User: How does a binder grip a helix whose exposed hydrocarbon side chains lie among charged ones, next to loops bearing aromatic and polar groups? That is the problem at this site on a prophage protein.

The target sequence: MEIITRIDAAKRGLKRYYTGKTCKHGHDSERWVYNGHCVECTMESNRRIRAEIKQIMINSSPQHSS

The starting 87-residue minibinder: SEEFSEEDKKENERKSRRVLRKILGLGSKAMKYLKKFYKLLMIVSPKDLMPYLEKMEKASEEEFIRIFNKLIEFAKEKYGAEEEFAQ

Co-folded model of the target and the binder:
Amino acid sequence: MEIITRIDAAKRGLKRYYTGKTCKHGHDSERWVYNGHCVECTMESNRRIRAEIKQIMINSSPQHSS
Amino acid sequence: SEEFSEEDKKENERKSRRVLRKILGLGSKAMKYLKKFYKLLMIVSPKDLMPYLEKMEKASEEEFIRIFNKLIEFAKEKYGAEEEFAQ
């Protein structure tokens, strides 16, 4: 993944940028231009509630009938 | 202010559960909003999500839907989530 600064990404109209460095939680990930947050940290922060939602959707699916 | 904290994550989870309960109360519309909420929780950071959750947890059904749609537009504009919410 190519290194691009936050400012250069913003000038090109991109929504994410990559520093080439891990975040404080150890992710080698892009960051959002809007706030500088690690994309992987954002995804991990809501993992438990997303799993609950996914389970509800699975349980409501016609393919899960018995 | 620079990044979101563990406290931000915990509070976000508590409010997201309250919003989830409101979504489940939407009857026939619930599944549509569950799918969209799943995507929002994957994309929008806890710190940006919090003001929307606070308004939605206290909102009437009509206001809830309006605020929820504003959150989708925010995600499209600021996080580049157009593909995730293509109509």

Reply: It must cover greasy surfaces while leaving polar groups a partner or access to water. Nothing here comes from an assay; structures and binding effects alike are a model's predictions. Each design is compared with the best so far, called the reference.

User: Does Lys78Val reduce the binder's affinity for the target?

Reply: No, predicted affinity stays about the same, so the start remains the reference. In binder helix 4, either side chain rests against target Tyr34, although the binder's neighbouring Tyr79 loses touch with that ring.

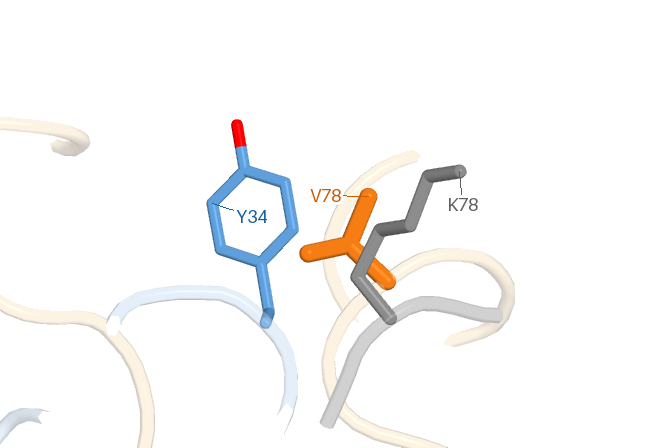
Lys78Val beside target Tyr34, with the old side chain gray, the new one orange and the target blue. Each close-up shows one of several predicted models, with close polar atoms joined by dashes; only those that persist from model to model count as bonds in the text.

User: I'm curious whether Glu13Asp leaves the target bound more firmly than the reference does.

Reply: No, about as firmly in the model, and the swap is dropped. The helix 1 glutamate only grazes target Arg48 and Ile49, and the shorter aspartate finds no lasting partner. Binder Ser16 and Arg17 also leave target Ile49, at little apparent cost.

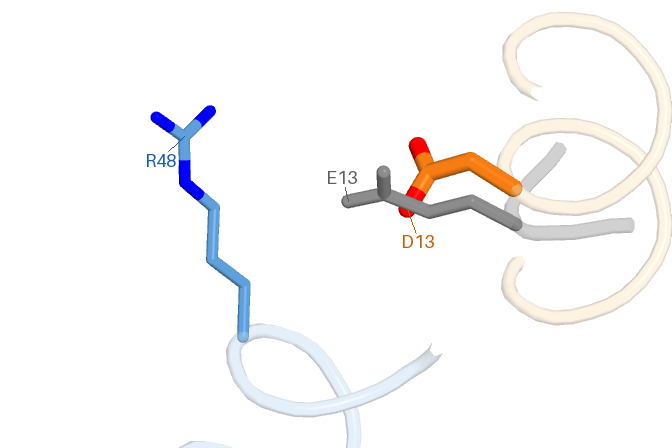
Glu13Asp near target Arg48.

User: Does the Met31Arg and Ile43Val design bind less or more avidly than the reference?

Reply: More avidly, by prediction, and it becomes the reference. In helix 2, Met31 lies against target Met57, whereas arginine brushes target Ser60 and Ser61. Valine keeps isoleucine's contact with target Trp32, and binder Arg17 gains packing against target Glu52. Arginine may suit the polar serines, but neither swap can be credited alone.

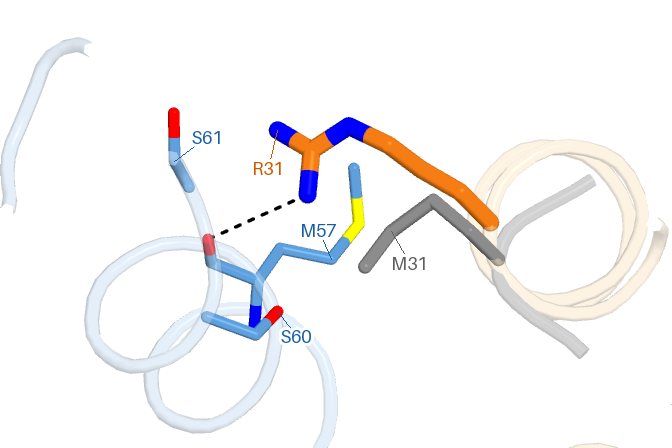
Met31Arg with target Met57, Ser60 and Ser61.

User: Is this binder improved by Phe37His with Leu41Val?

Reply: It appears not; predicted binding worsens greatly, and both are discarded. In helix 2, Phe37 covers target Ile53, while Leu41 nestles among target Asn46, Ile49 and Arg50, with backbone hydrogen bonds to Asn46 and Arg50. Neither replacement holds a steady contact. Contacts also shift elsewhere, suggesting that the binder sits differently after losing hydrophobic bulk.

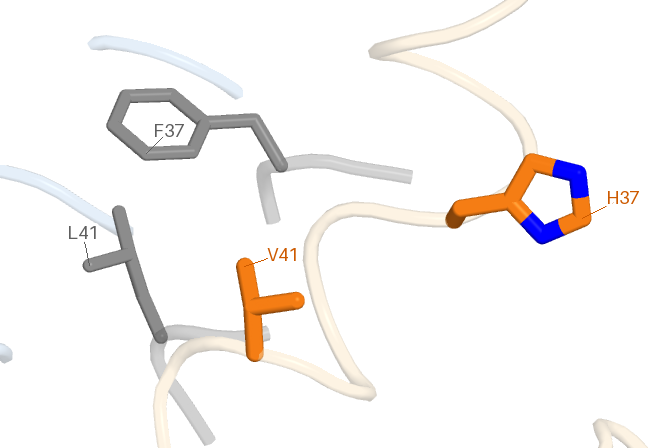
Phe37His and Leu41Val, with the old binder laid onto the new pose.

User: Does Leu20Ile reduce affinity?

Reply: Yes, predicted affinity falls sharply, so leucine stays. From helix 1 it meets target Ile53 and Ile56. Isoleucine branches nearer the backbone and may fit poorly, but this design has no reliable modelled pose, leaving its contacts uncertain.

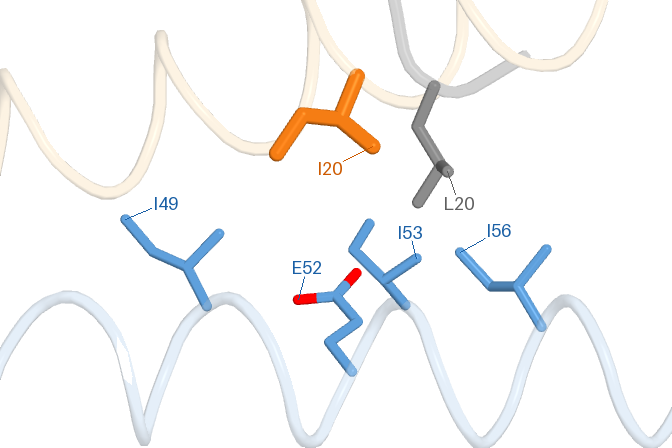
Leu20Ile with target Ile49, Glu52, Ile53 and Ile56.

User: I wonder whether Lys9Val holds the target more firmly.

Reply: Yes, more firmly in the model, making this the new reference. By this stage, Lys9 in helix 1 has no stable partner. Valine settles against target Ser45, and binder Phe4 gains contacts with target His37, Cys41 and Ser45. A compact side chain may help seat the binder's opening loop.

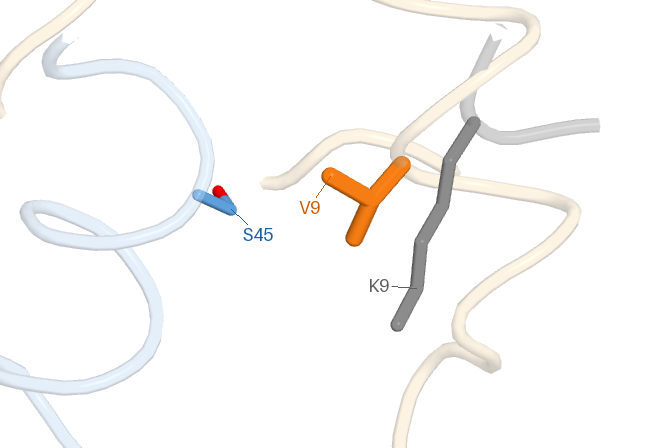
Lys9Val beside target Ser45.

User: Does the Leu41Met design bind less or more avidly?

Reply: Far less avidly, as computed, and it is set aside. Methionine keeps leucine's backbone hydrogen bonds and its packing against target Asn46, Ile49 and Arg50, while binder Tyr38 even gains target Met57. The contacts don't explain the loss.

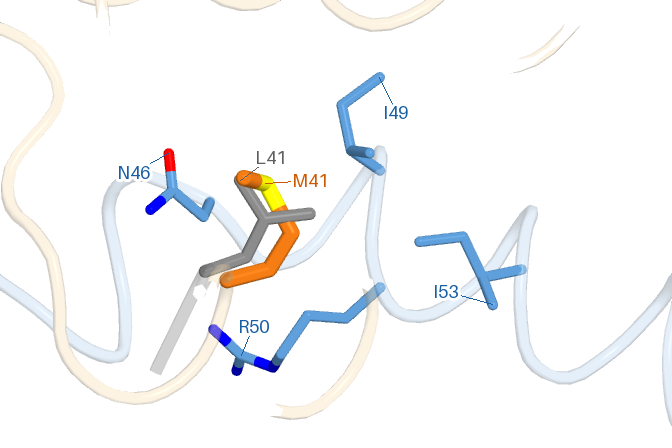
Leu41Met among target Asn46, Ile49, Arg50 and Ile53.

User: Is the binder improved by Ser45Thr?

Reply: It appears not; modelled binding worsens, so serine remains. This binder loop residue lightly touches target Asn35, His37 and Thr42, and threonine presses more closely on the latter two. Its extra methyl may strain the loop despite the added contact.

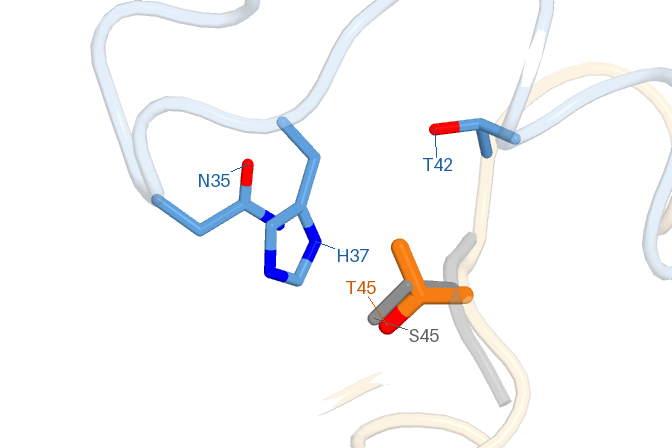
Ser45Thr with target Asn35, His37 and Thr42.

User: On the present reference, does Lys78Val reduce affinity?

Reply: No, it raises predicted affinity and is carried forward. Valine again keeps lysine's contact with target Tyr34 while binder Tyr79 loses its own. This time, however, binder Ser45 gains a hydrogen bond to target His37, and binder Asp48 comes against target Tyr34. The swap's value seems to depend on the changes already present.

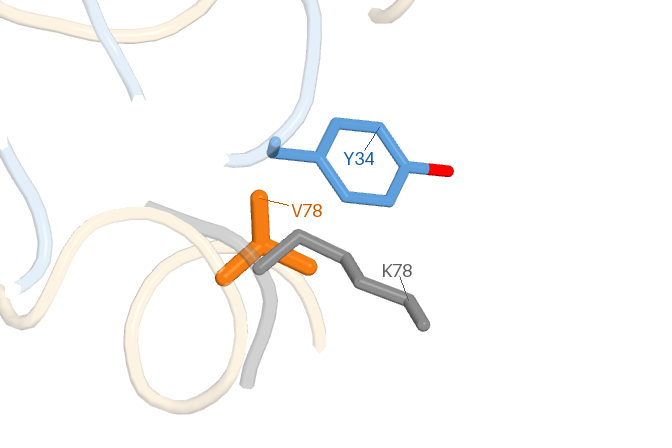
Lys78Val next to target Tyr34.

User: I'm curious whether Leu20Gln leaves the target more firmly bound.

Reply: No, much less firmly by prediction, and the reference stands. Glutamine still reaches target Ile53 and Ile56, but placing an amide against hydrocarbon probably costs it favorable contact with water. Binder Met42, Ser45 and Asp48 also lose their respective interactions with target Met43, His37 and Tyr34.

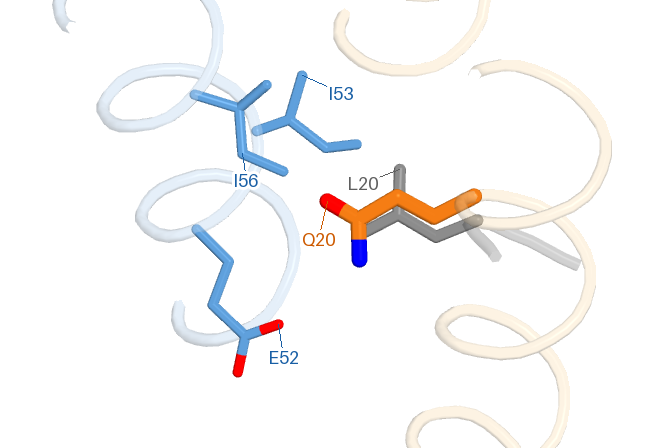
Leu20Gln with target Glu52, Ile53 and Ile56.

User: With Val44Ile and Asp48Trp, is binding less or more avid?

Reply: Far less avid in the model, so neither is kept. Binder loop position 44 retains its backbone hydrogen bond to target Asn46. In helix 3, Asp48 touches target Tyr34 and hydrogen-bonds to target Asn35; tryptophan touches both without that bond. The lost bond or the added bulk at either position could be responsible.

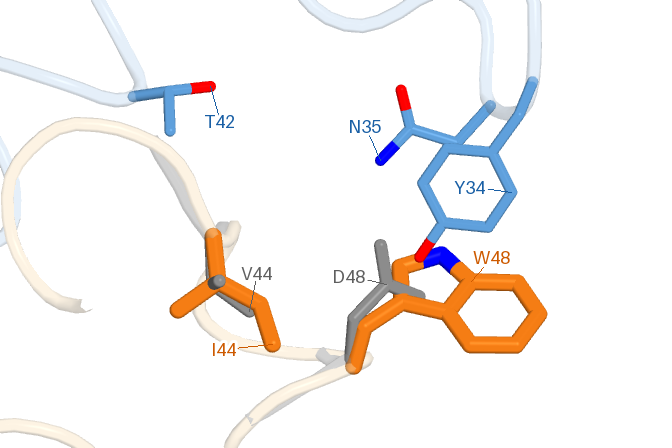
Val44Ile and Asp48Trp with target Tyr34, Asn35 and Thr42.

User: Is Arg17Asn an improvement?

Reply: It appears not; computed binding is much weaker, and arginine stays. From helix 1 it lies across target Ile49 and forms a salt bridge with target Glu52. Asparagine merely skims both, probably lacking the length and positive charge to do either job.

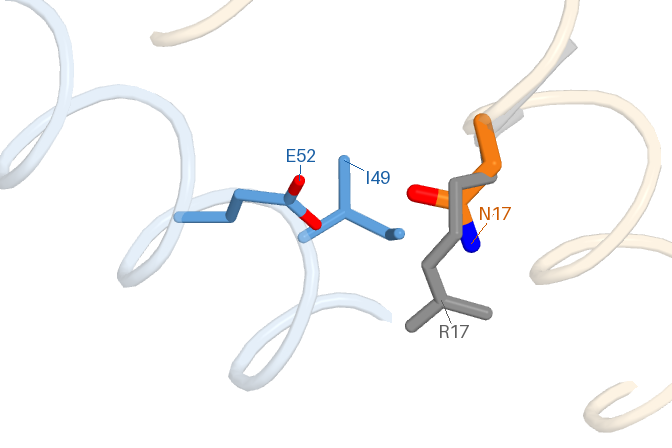
Arg17Asn beside target Ile49 and Glu52.

User: Do Glu2Thr and Leu41Ser together reduce affinity?

Reply: Yes, they reduce predicted affinity and are dropped. Binder loop position 2 trades faint contact with target Asn35 and His37 for faint contact with target His25. Binder Ser41 preserves the backbone hydrogen bonds but misses target Ile49, and binder Arg17 and Met42 lose packing too. Reduced hydrophobic cover is a plausible cause, though the swaps aren't separated.

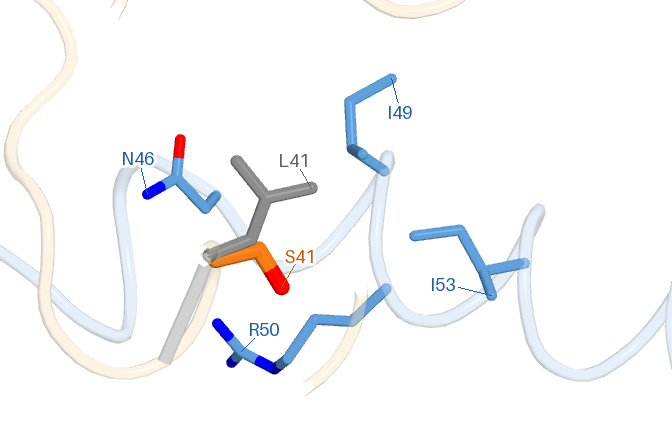
Leu41Ser with target Asn46, Ile49, Arg50 and Ile53.

User: I wonder whether Ser45Asn gives a firmer hold than the reference.

Reply: No, the expected hold is far weaker, so serine is retained. Both residues hydrogen-bond to target His37, but binder Phe4 loses target Thr42 and binder Asp48 loses target Tyr34. As with threonine, a larger side chain may be hard to accommodate here.

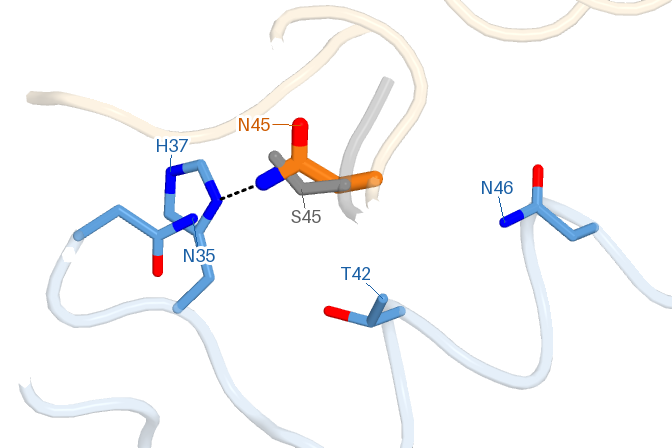
Ser45Asn with target Asn35, His37, Thr42 and Asn46.

User: Does the Tyr38Asp and Val78Ile design bind less or more avidly?

Reply: Less avidly, as predicted, leaving the reference unchanged. Tyr38 in helix 2 leans on target Arg50 and Ile53. Aspartate still touches Ile53 and gains a salt bridge and backbone hydrogen bond with Arg50, while binder Ile78 keeps target Tyr34. However, binder Leu41 loses its backbone bond to Arg50, and binder Met42 leaves target Met43. The charge pair may not repay those losses, but either swap could contribute.

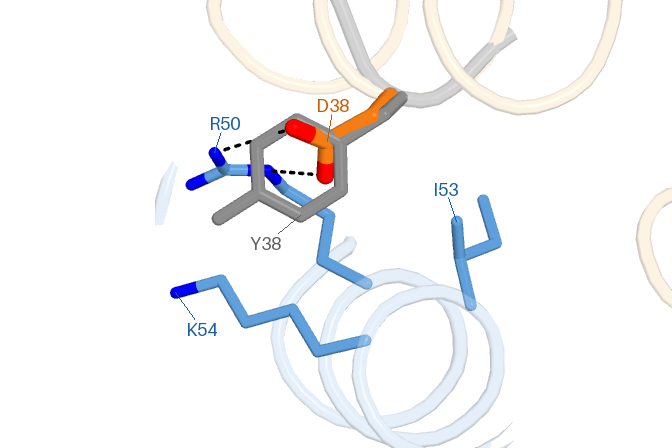
Tyr38Asp near target Arg50, Ile53 and Lys54.

User: Is the binder improved by Pro46Met?

Reply: It appears not; predicted binding worsens greatly, and proline stays. At the start of helix 3 it sits against target Ser45, which methionine hardly reaches. Binder Phe4 also loses target His37, Cys41 and Thr42, so proline's rigid ring may help organize this region.

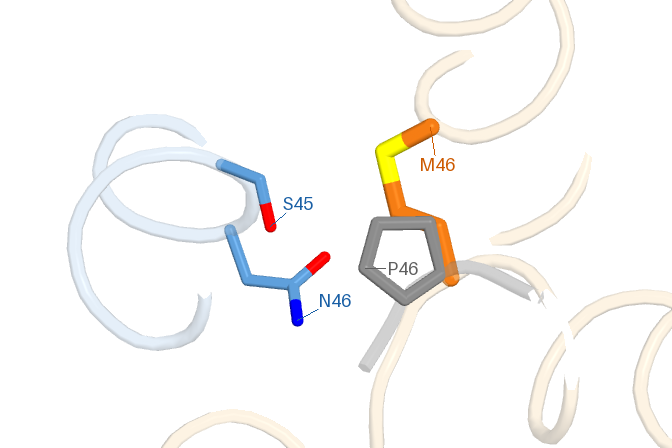
Pro46Met beside target Ser45 and Asn46.

User: Which design is best overall?

Reply: The one carrying Lys9Val, Met31Arg, Ile43Val and Lys78Val. It is predicted to bind far better than the start, with a confidently modelled interface.

Its sequence: SEEFSEEDVKENERKSRRVLRKILGLGSKARKYLKKFYKLLMVVSPKDLMPYLEKMEKASEEEFIRIFNKLIEFAKEVYGAEEEFAQ

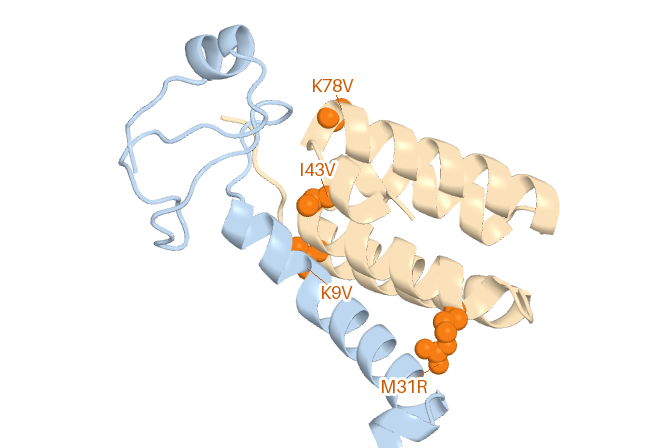
The final complex, with the target pale blue, the binder pale orange and side chains that differ from the start as orange spheres.

User: What does this target want from a binder?

Reply: The predictions favor hydrophobic cover over target Ile49, Ile53, Ile56 and Met57, supplied by binder Leu20, Leu24, Leu34, Phe37, Tyr38 and Leu41. Shape seems to matter too, since even isoleucine at 20 or methionine at 41 fares much worse than leucine.

Around that core, they favor a long cation at binder 17 for target Glu52, a small serine at 45 for target His37, and proline at 46. Binder Asp48 and Tyr79 supply hydrogen bonds to target Asn35. Compact valines are favored at binder 9 and, depending on the background, 78, while Arg31 and Val43 are supported only as a pair.

They argue against polar replacements in the core, larger side chains at binder 45 and 46, and shortening binder Arg17. A new contact alone is no assurance of better predicted binding, because the rest of the interface can shift with it.